Engineer: The target is a MarR family transcriptional regulator from Chryseolinea: MKIHKEFLETMLHRRSIPATPLRLRVLQCIFEYTEYFTAEQVARNLGRTEKVDSAHVSNILTQFNRSGLITRVEDEEVNMRRPGRKIKKYIWLHQYLRRISQRTSYVPIN

The starting design is an 82-residue minibinder: MSEEEKKEIRKLRNILEKALDLARDMLEHDIKPEYRKNLKEAIKVIKRTIKEIDEKGTFSSDLKKALPVAFRYINQAADELQ

Structure prediction before any mutation:
């Protein structure tokens, strides 16, 4: 595990989220993304070692978003099969901070 | 101040709140003293910036110079965990 388990548990506990094995695996997985991700992508990644329901992962990501661990991006993609349905995209806060530190509009110089 | 600048400041404020939470997560973890000191300084800068935004709709040039350092401190500590 690349990130210390105790740190992941601390992040969840501070937000009153139970540190279940699946939530810890989801949180560890999202640390590795340098770009936006979806529940389907995370579930597929975790599914390499055991079967994971993307709907369950989606619920976990919603919980993480409500707590401020990740940020949801407004998705304007239109699903022609299901008009009005939007694909939920998220970004890990550390990667977002890294990206904006390279922009003048978010990292004021003067 | 233009409407676009106001929108960017609101975006920044939301980012600052989340950066505070991340810095506090790391402070509760057992990290090296130099990262802990830098995180405490970053928290002070960010809290002051949020306060000035809430009170004045913008923030001082001193804080504009300090914010990049605060973000660097947070990113350095987070990199240590990866």
């Amino acid at each position: 595990m690349k990130i210390h388990k105790e740190f992941l548990e601390t992040m969840l506990h501070r937000r009153s989220i139970p540190a279940t094995p699946l939530r810890l695996r989801v949180l560890q997985c999202i640390f590795e993304y340098t770009e936006y991700f979806t529940a389907e992508q995370v579930a597929r990644n975790l599914g390499r070692t055991e079967k994971v329901d993307s709907a369950h992962v989606s619920n976990i990501l919603t919980q993480f978003n409500r707590s401020g661990l990740i940020t949801r991006v407004e998705d304007e993609e239109v699903n022609m099969r299901r008009p009005g349905r939007k694909i939920k995209k998220y970004i890990w806060l550390h990667q977002y901070l890294r990206r904006i530190s390279q922009r003048t509009s978010y990292v004021p110089i003067n | 101040m233009s409407e676009e600048e106001k929108k960017e400041i609101r975006k920044l404020r939301n980012i600052l709140e989340k950066a505070l939470d991340l810095a506090r997560d790391m402070l509760e973890h057992d990290i090296k003293p130099e990262y802990r000191k830098n995180l405490k300084e970053a928290i002070k800068v960010i809290k002051r910036t949020i306060k000035e935004i809430d009170e004045k709709g913008t923030f001082s040039s001193d804080l504009k110079k300090a914010l990049p350092v605060a973000f660097r401190y947070i990113n350095q500590a987070a990199d240590e965990l990866q």

Where do they meet?

Analyst: On a mostly helical surface. The binder's first helix lies against target Phe7, Met11, Leu93 and Leu97 and forms salt bridges with target Arg14 and Arg15. Its third helix meets target His94 and Arg98. Every structure and outcome here is a computed view of the interface, not a laboratory measurement.

Engineer: Would the binder's Glu8 to Asp variant, in the first helix, be expected to bind more weakly or more strongly?

Analyst: Probably neither; the predictions are roughly equal. Glu8 only grazes target Tyr106, and the shorter Asp has no consistent contact, so there seems little to lose. The starting design remains the parent, the one that substitutions are made from.

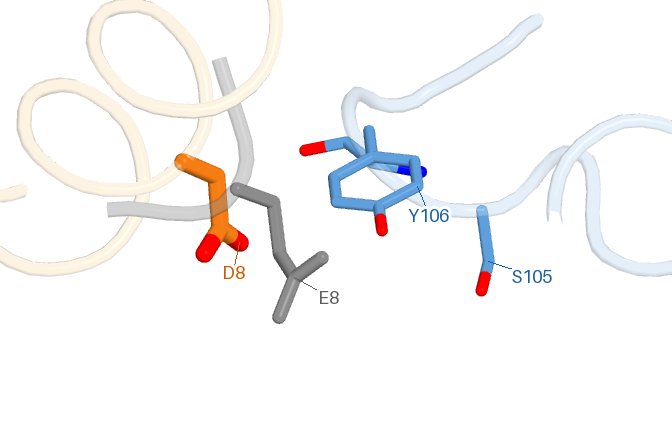
Glu8 to Asp near target Ser105 and Tyr106, with the old side chain gray, the new one orange and target residues blue. Each close-up shows one of several predicted models, with close polar atoms joined by dashes; the text counts only contacts that most of the models share.

Engineer: Is the interaction likely to be reinforced by Leu22 to Val, in the same helix?

Analyst: No, likely left as is. Leu22 rests against target His94, while Val touches Leu93 and Leu97 as well. Meanwhile, binder Glu28 loses its salt bridge and packing with target Arg14, perhaps offsetting that gain. Leu22 stays.

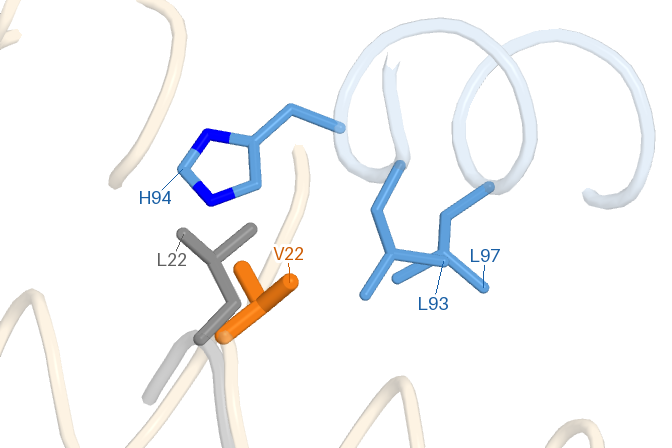
Leu22 to Val, with target Leu93, His94 and Leu97.

Engineer: Does Ile74 to Val, in the third helix, make a better binder?

Analyst: No, it is predicted to be no different. Either side chain just brushes target Leu97, so removing a methyl group apparently matters little. Binder Arg24 also comes near the like-charged target Arg14, without evident cost. The parent keeps Ile74.

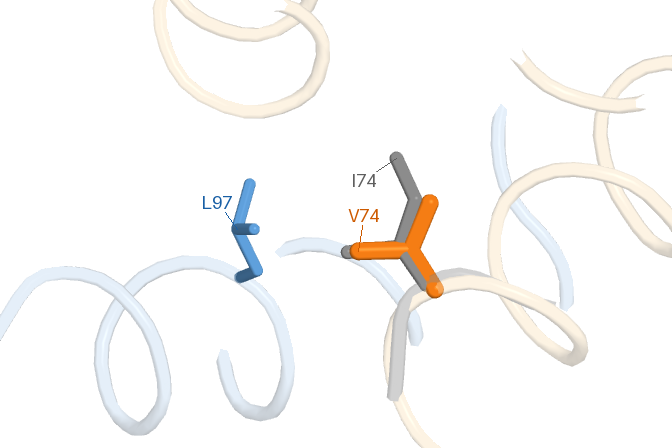
Ile74 to Val beside target Leu97.

Engineer: Would Asp25 to Ser, in the first helix, weaken or strengthen predicted binding?

Analyst: Weaken it, most likely. Asp25 sits against target Phe7 and Met11 and forms salt bridges with both Arg14 and Arg15. With Ser, the binder cannot be placed reliably. A small neutral side chain presumably cannot replace the charge pairing, and Asp25 stays.

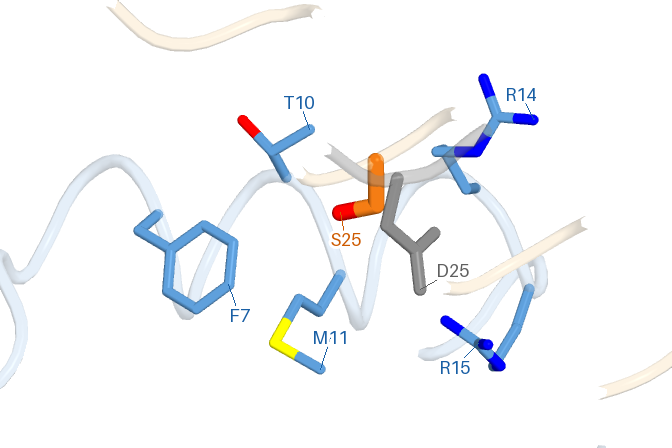
Asp25 to Ser among target Phe7, Thr10, Met11, Arg14 and Arg15.

Engineer: Is Phe71 to Tyr, in the third helix, likely to reinforce the interaction?

Analyst: No, the prediction is about the same. Phe71 has no lasting target contact in this parent. Tyr reaches target Ser101, and binder Asp25 adds contact with target Arg14, but this brings no clear benefit. Phe71 is retained.

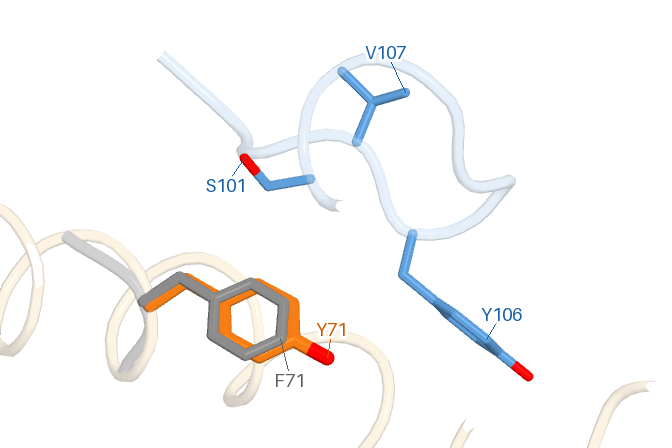
Phe71 to Tyr, with target Ser101, Tyr106 and Val107.

Engineer: Does Lys18 to Gly, in the first helix, make a better binder?

Analyst: Yes, it is predicted to. Lys18 leans on target Leu93, whereas Gly only skims Arg15, Gly68 and Leu93. Nearby, binder Leu22 gains contact with target Leu93. Target Arg14 gains packing with binder Asp21 and a backbone hydrogen bond with binder Arg24, though it loses packing with binder Glu28.

Glycine usually destabilizes helices, but removing a long, positive side chain near the target's arginines may let its neighbors settle closer. This variant becomes the parent.

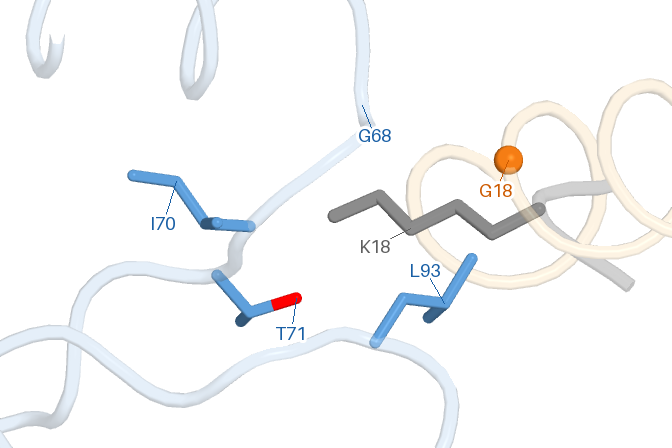
Lys18 to Gly, with target Gly68, Ile70, Thr71 and Leu93.

Engineer: Would Tyr35 to Thr, in the second helix, be expected to bind more weakly than this parent, or more strongly?

Analyst: Far more weakly, by prediction. Tyr35 makes no regular contact with the target, yet the Thr variant has no dependable bound arrangement. The contacts don't explain this; the ring may support the binder's own fold. Tyr35 stays.

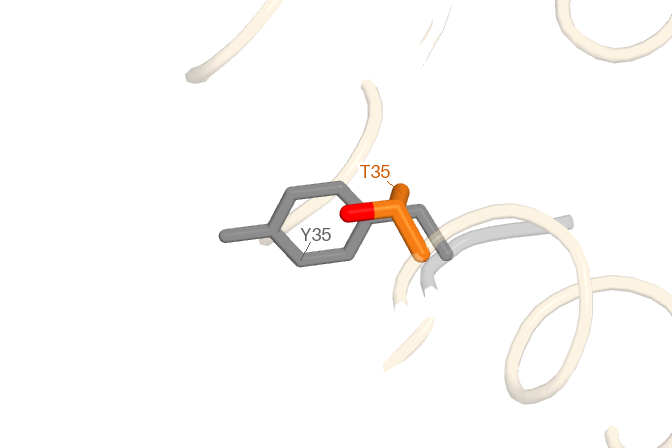
Tyr35 to Thr, with no target residue close enough to draw.

Engineer: Is the interaction likely to be reinforced by Phe71 to Val?

Analyst: No, likely undermined. In the current parent, Phe71 lies against target Leu97 and Ile100, and Val keeps only Leu97. Binder Lys64 also loses target Val107, while binder Asn75 loses its contact with target Arg98 and hydrogen bond to Ser101. Since Tyr is tolerated in the earlier parent, the position seems to need a large ring's reach. Phe71 stays.

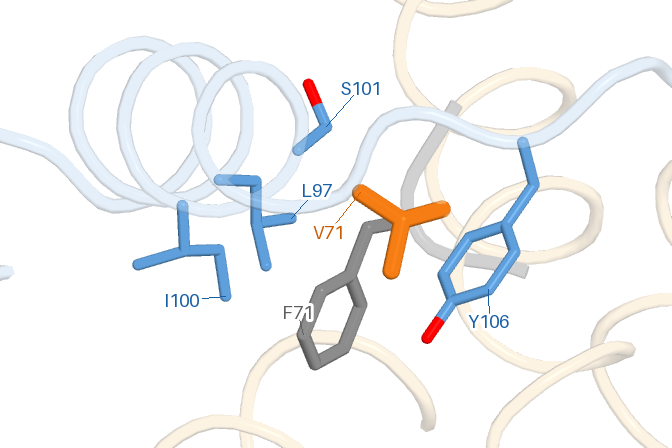
Phe71 to Val, with target Leu97, Ile100, Ser101 and Tyr106.

Engineer: Does Pro68 to Asp, in the third helix, improve the binder?

Analyst: No, modelled binding is much the same. Proline's packing against target Tyr106 gives way to a hydrogen bond, and binder Lys64 shifts from target Val107 to Tyr106. It looks like an even trade, and Pro68 remains.

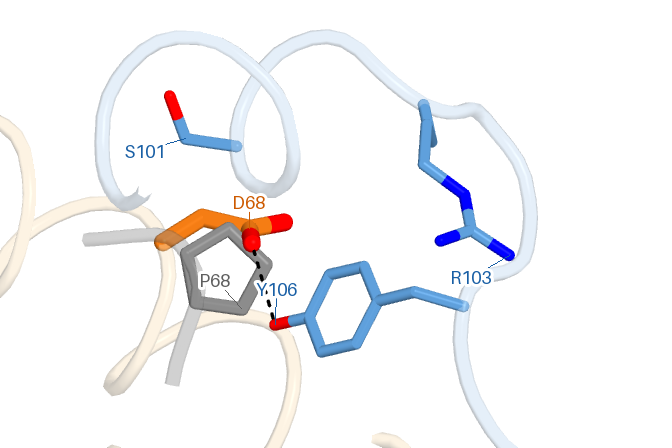
Pro68 to Asp near target Ser101, Arg103 and Tyr106.

Engineer: Would Ala19 to Val, in the first helix, make predicted binding weaker or stronger?

Analyst: Weaker, by prediction. Ala19 touches target Leu97, and Val adds Leu93, so contacts alone don't account for it. A branched side chain may crowd this spot, and valine suits helices less well. The parent keeps Ala19.

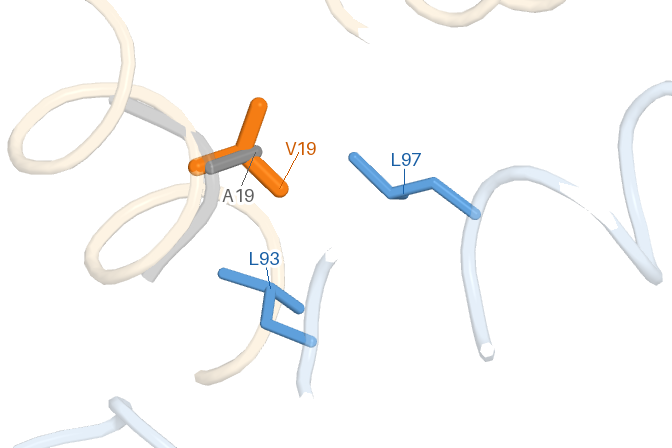
Ala19 to Val beside target Leu93 and Leu97.

Engineer: Is Asp21 to Ser, also in that helix, likely to reinforce the interaction?

Analyst: No, it is expected to undermine it. Asp21 nestles against target Arg14. Ser makes a backbone hydrogen bond with Arg14 and a hydrogen bond with Arg15, but binder Arg24 loses its backbone bond to target Arg14. The new bonds may not repay that loss and the removal of negative charge beside the arginines. Asp21 stays.

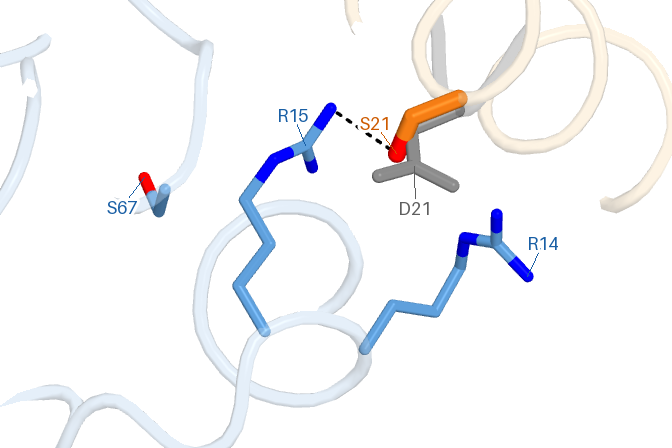
Asp21 to Ser, with target Arg14, Arg15 and Ser67.

Engineer: Does Asp79 to Glu, in the third helix, make a better binder?

Analyst: Yes, according to the prediction. Asp79 has a hydrogen bond to target His94 and a salt bridge with Arg98; Glu keeps only the salt bridge. Its extra length may give the charge pair better geometry, though the contacts don't establish that. Glu79 joins Gly18 in the parent.

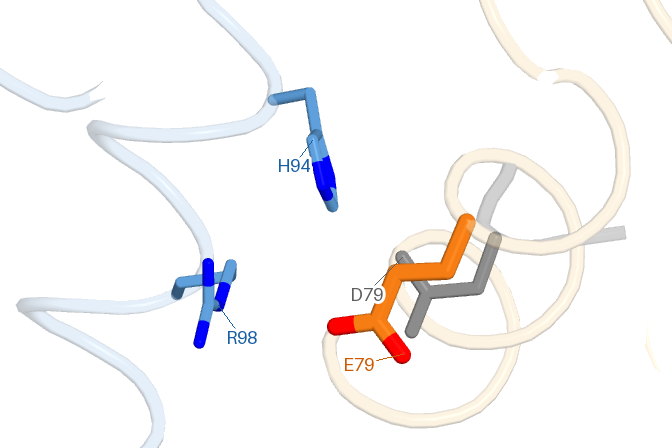
Asp79 to Glu, with target His94 and Arg98.

Engineer: Would the neighboring substitution, Ala78 to Val, weaken or strengthen modelled binding?

Analyst: Strengthen it greatly, most likely. Both side chains rest on target His94, and binder Asn75 loses its hydrogen bond to target Ser101, so no new partner explains the gain. Valine plausibly fills the space against the histidine ring more fully. Val78 is carried forward.

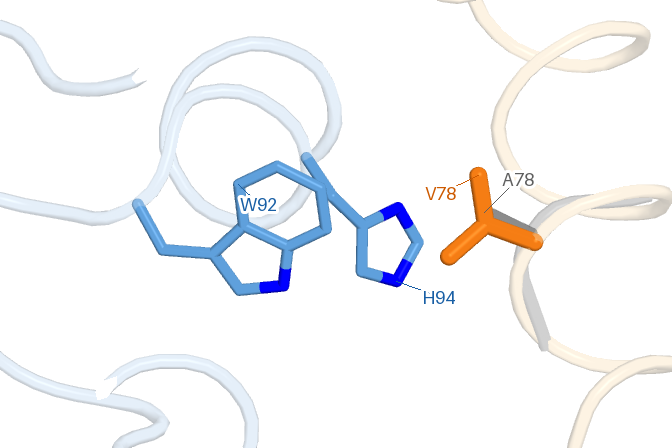
Ala78 to Val beside target Trp92 and His94.

Engineer: Is the interaction likely to be reinforced by Val78 to Asn?

Analyst: No, likely undermined severely. Val sits against target His94, but with Asn no convincing complex emerges. Asn is similar in size but polar, and burying its amide could be costly. Together, Ala, Val and Asn suggest a preference for nonpolar bulk here. Val78 stays.

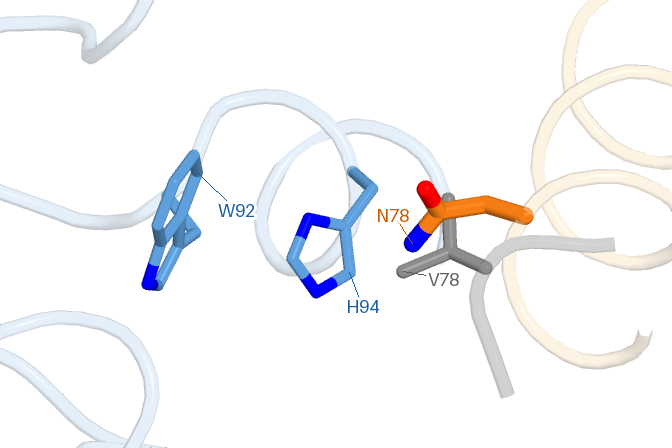
Val78 to Asn beside target Trp92 and His94.

Engineer: Does Glu28 to Asp, in the first helix, make a better binder?

Analyst: No, predicted binding is no different. Both acids form a salt bridge with target Arg14, whose flexible side chain may accommodate either length. The parent keeps Glu28.

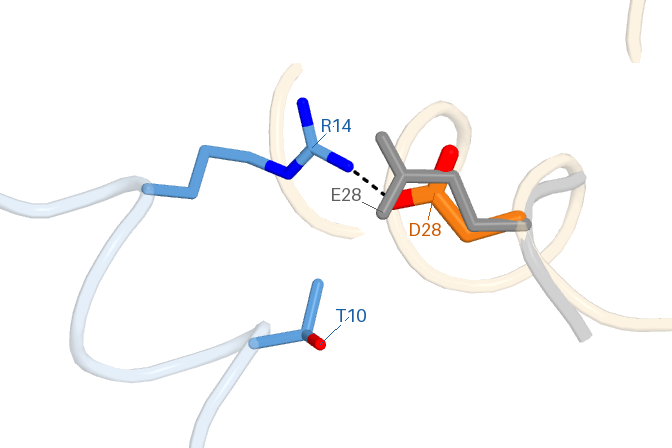
Glu28 to Asp, with target Thr10 and Arg14.

Engineer: Would His29 to Phe, in the loop after that helix, be expected to bind more weakly or more strongly?

Analyst: Probably neither; they are modelled as roughly equal. Either ring meets target Phe7. The new one also reaches target His4, and binder Gln82 picks up target Ile3, but these contacts may be too peripheral to matter. His29 remains.

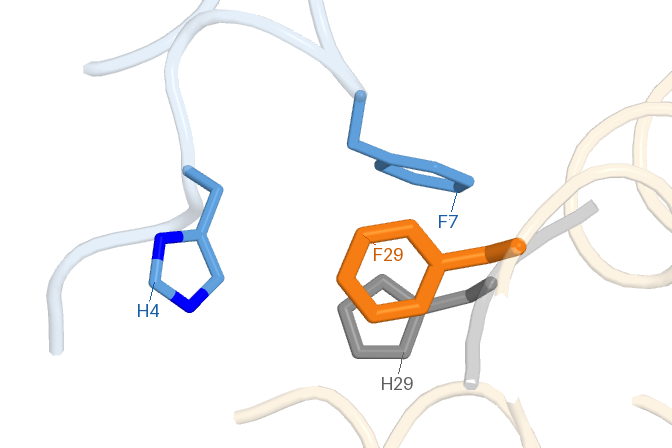
His29 to Phe, with target His4 and Phe7.

Engineer: Which design is best overall?

Analyst: The one combining Lys18 to Gly, Ala78 to Val and Asp79 to Glu. It has a confidently modelled interface and is predicted to bind far better than the starting design: MSEEEKKEIRKLRNILEGALDLARDMLEHDIKPEYRKNLKEAIKVIKRTIKEIDEKGTFSSDLKKALPVAFRYINQAVEELQ

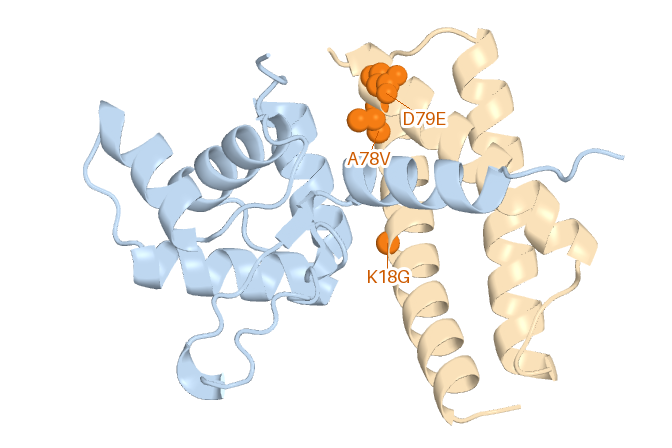
The final complex, with the target pale blue, the binder pale orange and the substitutions at binder positions 18, 78 and 79 as orange spheres.

Engineer: What does this target want from a binder?

Analyst: The predictions favor acids facing its arginines: binder Asp21 and Asp25 by target Arg14 and Arg15, either acid at position 28, and Glu79 at target Arg98. They also favor nonpolar side chains of fitting size: binder Val78 against target His94, an aromatic ring at 71 by target Leu97 and Ile100, and a small Ala19 against target Leu97. At binder position 18, Gly is preferred to Lys.

They argue against serine at binder positions 21 and 25, valine at 19 or 71, and a polar amide at 78. They also favor keeping binder Tyr35, although it lies away from the target. Extra contacts alone, as with Phe at 29, need not improve predicted binding.